User: The target is the Sce7726 family protein from Ramlibacter henchirensis.

Target sequence: MFEELQIEHGSARVDLALIGSELQAYELKSDADDFGRLHNQIHAYNRVFDRITIVTGPLHAQGALKIVPSWWGVMCVSRNAAGALVGETLREASLHDRQDPQSIAMLLWRDEALLALQAEAEQHKTSTRATRTQLQAELARTLGLSALRTAVAQFLLNRTFSIKVPTRSAPSGGLSHPDANYLDSRFQL

Starting minibinder: MVSYLDDIMFVPKQNRSKGVIYARVDEEDLEEIVEEFESIMRAEYDPKTKILKLIPKGFRRRR

Co-folded model of the target and the binder:
């Protein structure tokens, strides 16, 4: 399980995130998807991310504006005359104040939470026998929201994956043949 | 191309060099996505979690 994108003890997963000075998420809802789970996703995303954008196809774009909170961005993906997918921003994402430090701290592995506490707590003993949950809770109580966000982002950015994808230099054939059937079925375009 | 690729391209351009993109992608879609970004980003993939990490070329991690 990819822990960087798992939130709320795995009850919600984020499919697209941008991690830098802010934690940003994108929720993709094709025209084939229904919005039945969106309410729970909205709550989970608000507790963790600084900016959230829902990305829809044309059939759902206006519905999305009414369903998601006003601080959520809304993008509509469609095809232009050349057949390329383009995004149109119907509403920009804005910062909000619904984040929960405990939910943000839960993104960290045990060892990361321990290291973060040790960096802060020369005056506070941190038990090496504490559980992941105990360390995350202590970190959330010890750091303010801004410092916690910065620490979590740095640990996420420093994680390495076990497999690197090779850079291709091969000619045009692979680059010029996206799977148009997948794109059409995903967005019903 | 897959919707994740197009969404990455429409993330505000001023933010692309400031962070790393994480996306859940199926392995069969991976080649097309990596090919679209290889000129501007490096890619790492974990097939167990199906998470693609796109790192802007020249992005530096401090500390």
């Amino acid at each position: 399980m990819f822990e960087e994108l798992q939130i709320e003890h795995g009850s919600a997963r984020v499919d697209l995130a941008l991690i830098g000075s802010e934690l940003q998420a994108y929720e993709l809802k094709s025209d084939a998807d229904d919005f039945g789970r969106l309410h729970n996703q909205i709550h989970a995303y608000n507790r963790v991310f600084d900016r959230i954008t829902i990305v829809t196809g044309p059939l759902h774009a206006q519905g999305a504006l009414k369903i998601v909170p006003s601080w959520w961005g809304v993008m509509c993906v469609s095809r232009n005359a050349a057949g390329a997918l383009v995004g149109e921003t119907l509403r920009e994402a804005s910062l909000h104040d619904r984040q929960d430090p405990q939910s943000i701290a839960m993104l960290l592995w045990r060892d990361e939470a321990l290291l973060a506490l040790q960096a802060e707590a020369e005056q506070h003993k941190t038990s090496t026998r504490a559980t992941r949950t105990q360390l995350q809770a202590e970190l959330a109580r010890t750091l303010g929201l801004s410092a916690l966000r910065t620490a979590v982002a740095q640990f996420l950015l420093n994680r390495t994956f076990s497999i690197k994808v090779p850079t291709r230099s091969a000619p045009s054939g692979g680059l010029s043949h996206p799977d148009a059937n997948y794109l059409d079925s995903r967005f019903q375009l | 191309m897959v919707s994740y690729l197009d969404d990455i391209m429409f993330v505000p351009k001023q933010n692309r060099s400031k962070g790393v993109i994480y996306a859940r992608v199926d392995e069969e879609d991976l080649e097309e996505i990596v090919e679209e970004f290889e000129s501007i980003m490096r890619a790492e993939y974990d097939p167990k979690t199906k998470i693609l990490k796109l790192i802007p070329k020249g992005f530096r991690r401090r500390r």

All structures and binding outcomes here are computed, not measured.

The first trial changes the binder's second strand: E to D at position 44 and D to Y at position 46. What happens?

Model: The pair is disfavored by the calculation. In the parent sequence, both residues rest against target F161, and E44 forms a salt bridge with target K164. The variant has no reliable pose. Shorter aspartate may reach the lysine less easily, or tyrosine may crowd the site.

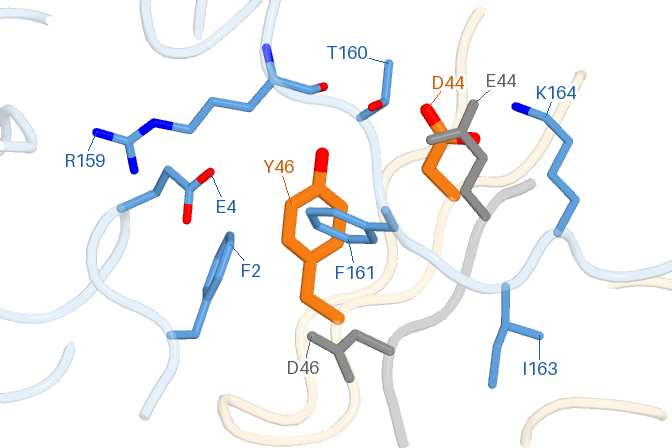
Positions 44 (E to D) and 46 (D to Y) near target F161 and K164, with old side chains gray, new ones orange and target residues blue. In every panel, a dashed line is a polar contact in that particular model; the discussion ignores those that don't recur across predictions.

User: What about E to A at position 36, in the second helix?

Model: It underperforms in silico. Binder E36 has no persistent target contact, and the alanine variant cannot be placed confidently, so contacts leave this unexplained.

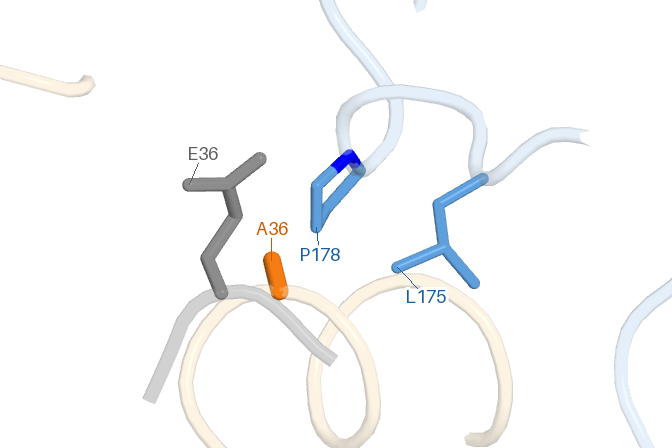
E to A at position 36, with target L175 and P178.

User: Next are F to L at position 10, in the first helix, and A to K at position 43, in the second strand.

Model: This variant scores below the parent sequence. Binder F10 nestles against target M75, L85, V86 and G87, while A43 makes a backbone hydrogen bond with target V165. The new pose is uncertain. Leucine may underfill the hydrophobic patch, though the lysine could also be responsible.

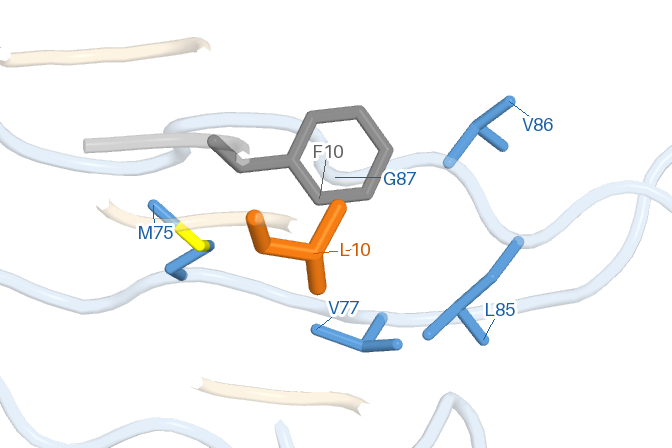
F to L at position 10, with target M75, V77 and L85.

User: And I to E at position 21, in the first strand?

Model: The result is a poorer predicted binder. Binder I21 only grazes target L16, A17 and L18, and no dependable pose emerges with glutamate. A charge probably suits these nonpolar surroundings badly.

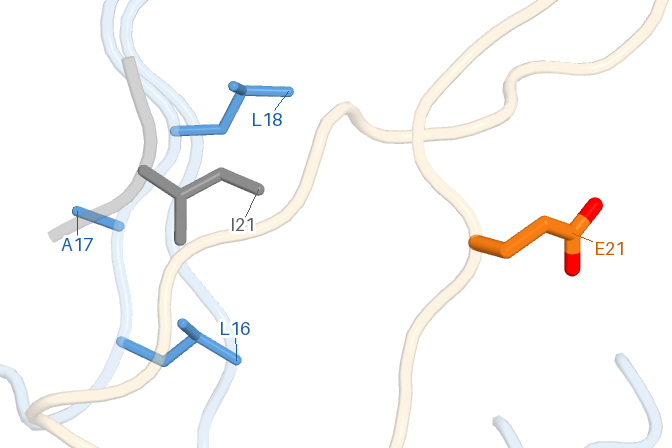
I to E at position 21, with target L16, A17 and L18.

User: On the same strand, how does A to F at position 23 fare?

Model: It is inferior by the score. Binder A23 lightly brushes target D15 and L16, and the variant's placement is unresolved. There may be too little room for a ring where the binder's strand pairs with the target's.

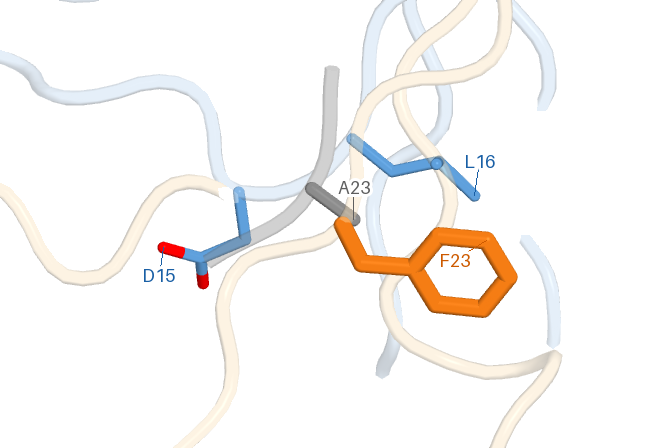
A to F at position 23, with target D15 and L16.

User: Suppose we combine N to E at position 15, in the first helix, with A to D at position 23?

Model: The calculation disfavors the combination. Binder N15 has only marginal contact with target L18 and Q24, and the variant lacks a trustworthy pose. Aspartate at 23 might be repelled by target D15, but its effect cannot be separated from the glutamate's.

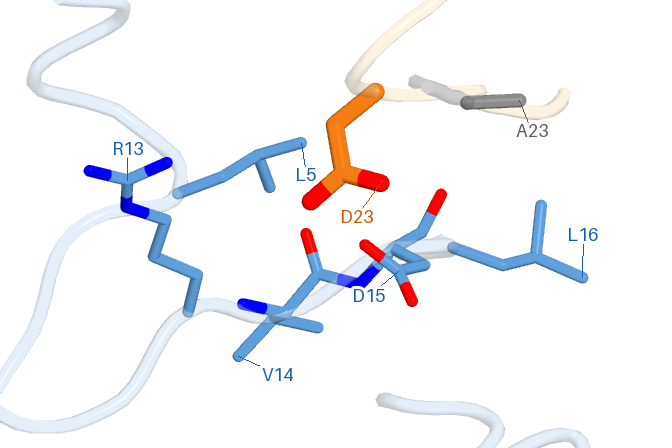
A to D at position 23, with target R13, D15 and L16.

User: What of K to A at position 13, in the first helix, with S to K at position 39, in a loop?

Model: This pair far outperforms the parent sequence in silico and replaces it. Neither position holds a steady target contact before or after, but the pose shifts. Binder V2 now meets target V77 and S78, and binder Y4 replaces R24 in packing against target D15. The benefit may be indirect, and neither mutation can be credited alone.

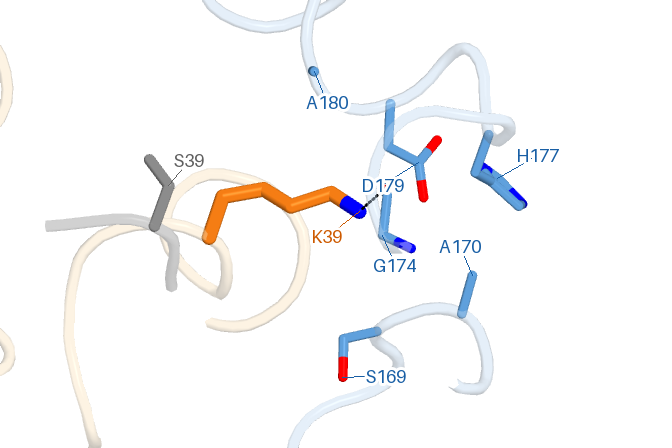
S to K at position 39, with target H177, D179 and A180.

User: Now take D to W at position 6, in the first helix, and E to N at position 38, in the second.

Model: Together they score far below the parent sequence. Binder W6 still touches target L85 but loses the salt bridge D6 makes with target R79. Binder N38 gives up the glutamate's contact with target T167. The pose moves, undoing the new V2 and Y4 contacts. Losing the charge pair plausibly contributes.

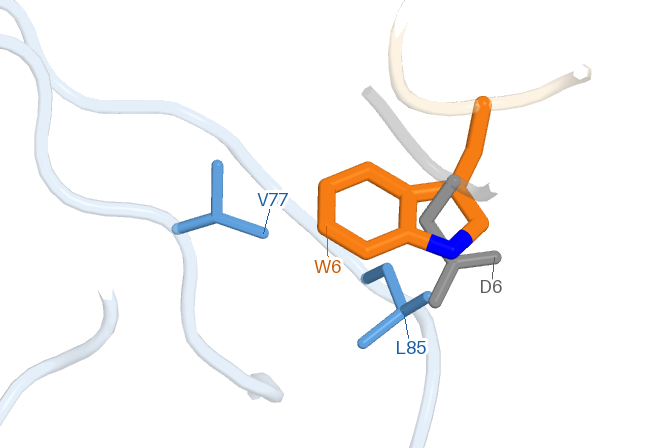
D to W at position 6, with target V77 and L85.

User: How about A to I at position 13?

Model: That makes a much poorer predicted binder. Isoleucine reaches target L183, F187 and L189, where alanine has no stable contact, so the added packing does not explain the result. Branching close to the backbone may sit awkwardly in the binder's helix.

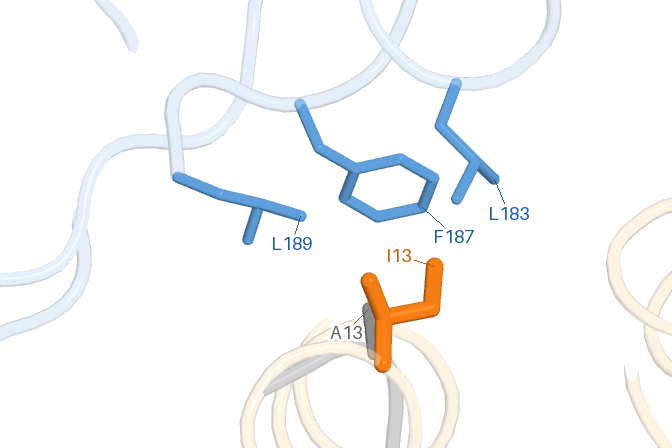
A to I at position 13, with target L183, F187 and L189.

User: What follows from K to L at loop position 18 and E to L at position 44?

Model: The variant is markedly inferior by the score. Binder K18 only skims target L18 and G20, whereas E44 contacts target F161, hydrogen-bonds to its backbone and pairs with target K164. No reliable pose remains. Leucine cannot make polar side-chain bonds, but either mutation could be the cause.

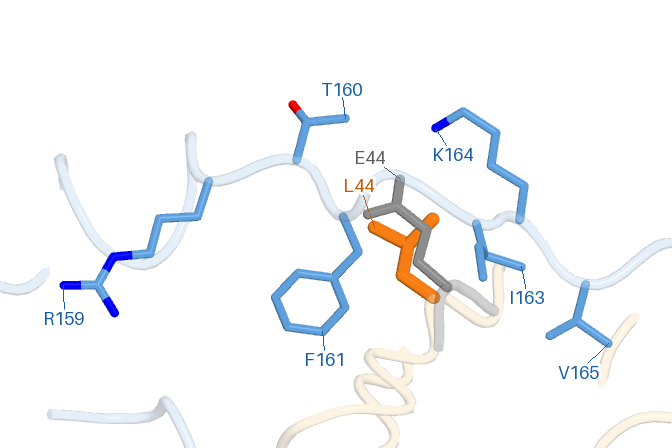
E to L at position 44, with target F161 and K164.

User: And D to M at position 7, in the first helix, with D to A at loop position 26?

Model: The calculation favors these, and both join the parent sequence. Binder D7 touches target L28 and V55; methionine keeps those and extends to target K29, S30 and T56. A flexible, uncharged chain probably suits this surface better. Position 26 stays clear of the target, though it may contribute indirectly. Elsewhere, binder K18 settles against target L18, and binder Y22 trades target F2 for L5.

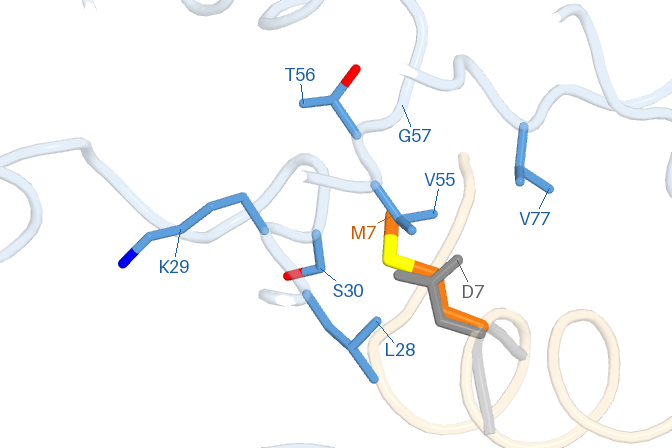
D to M at position 7, with target L28, K29, S30, V55 and T56.

User: Next come V to T at position 2, near the N-terminus, and Y to H at position 45, in the second strand.

Model: They underperform badly in silico. Binder V2 lies against target V77 and S78 and bonds through its backbone to target D31, while Y45 pairs backbones with target I163. The variant's pose is uncertain. Both replacements can still form backbone bonds, so their greater polarity may be the trouble.

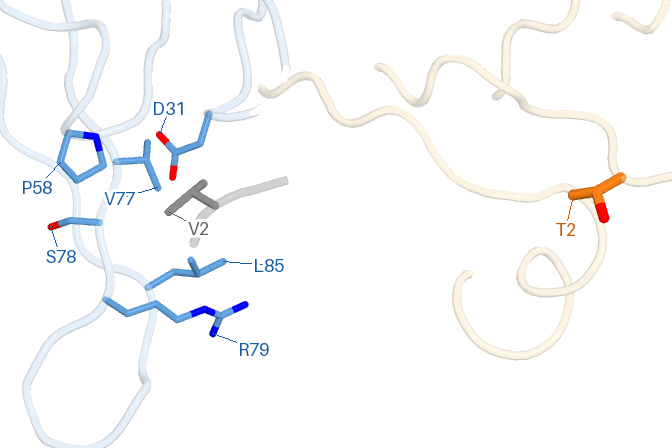
V to T at position 2, with target D31, V77 and S78.

User: What about M to L at position 7 and E to D at position 36?

Model: This design scores far below the parent sequence and cannot be positioned confidently. Branched leucine may not match methionine's reach across target L28 to S30, V55 and T56. Binder E36 has no steady contact, yet replacing it is also disfavored in the second trial, so it may share the blame.

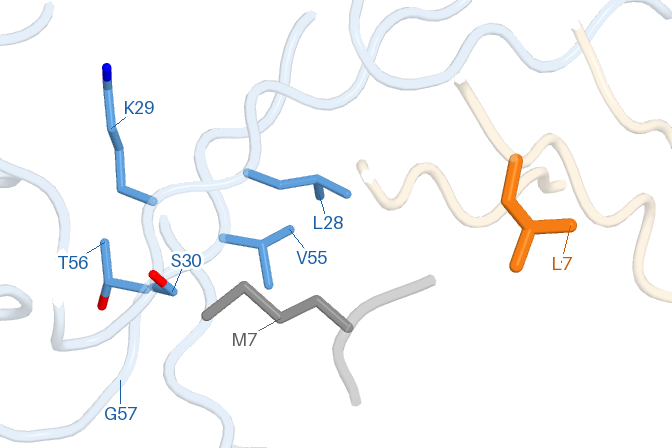
M to L at position 7, with target L28, S30 and V55.

User: And P to A at position 12, in the first helix?

Model: It is superior by the score and is carried forward. Alanine loses proline's contact with target L16, but binder I8 picks that up. Binder Y4 gains a hydrogen bond to target D15 and binder M9 reaches target R186, while binder M1, K18 and I21 shed contacts. Alanine restores a backbone NH, which probably lets the helix settle more regularly.

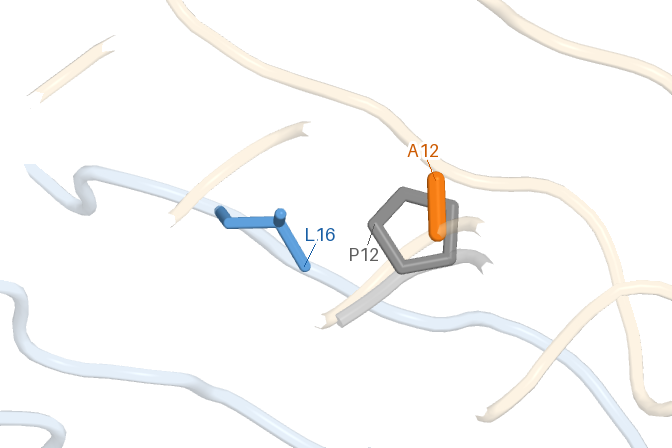
P to A at position 12, with target L16.

User: What happens with A to L at position 13 and E to A at position 44?

Model: The variant scores about level with the parent sequence, which is retained. Binder A13 by now touches target L183, F187 and L189; leucine swaps L183 for target Y182. Binder A44 loses the links to target F161 and K164 and only grazes target V165. Elsewhere, binder R16 and I40 gain target P178 and binder E36 bonds to target Y182, while binder M9 and F37 lose contacts. Gains and losses may cancel, and E44's salt bridge appears dispensable here.

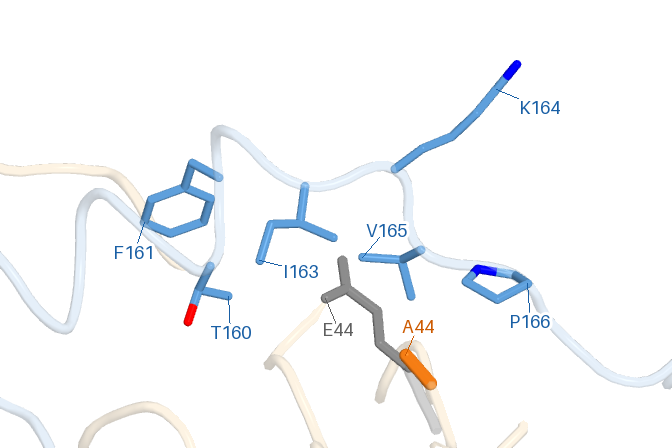
E to A at position 44, with target F161, K164 and V165.

User: Which design is best overall?

Model: The one from trial 14, a far better predicted binder than the start, with a confidently modelled interface. It carries M7, A12, A13, A26 and K39.

Final sequence: MVSYLDMIMFVAAQNRSKGVIYARVAEEDLEEIVEEFEKIMRAEYDPKTKILKLIPKGFRRRR

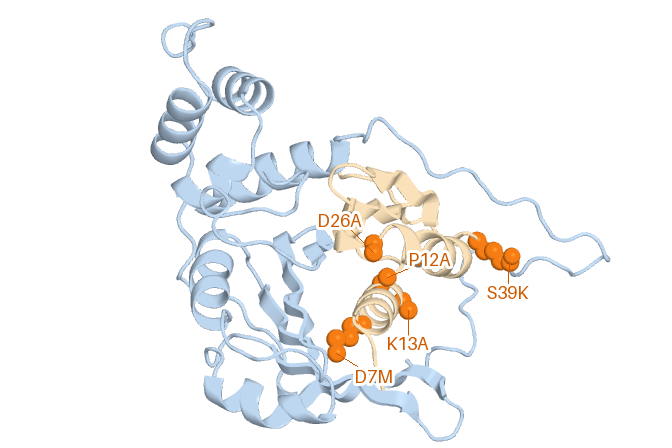
The final complex, with the target pale blue, the binder pale orange and mutated side chains as orange spheres.

User: So what does this target want from a binder?

Model: The predictions favor backbone pairing along the binder's strands: V20, Y22 and R24 with target I19, A17 and D15, and A43 and Y45 with target V165 and I163. Beside these, hydrophobic I21 and small A23 face target L16.

They also favor nonpolar packing around the binder's first helix: V2 by target V77, flexible M7 by target L28 and V55, and aromatic F10 by target M75 and L85, with alanine at 12 and 13. Binder D6, E31, E35 and E36 supply acidic partners for target R79, R168 and R186.

The calculation disfavors charge at binder position 21, bulk at 23, proline at 12, alanine at 36 and, in the background tested, isoleucine at 13. The preferences at 2, 6, 7 and 10 are less certain, because those mutations come only in pairs.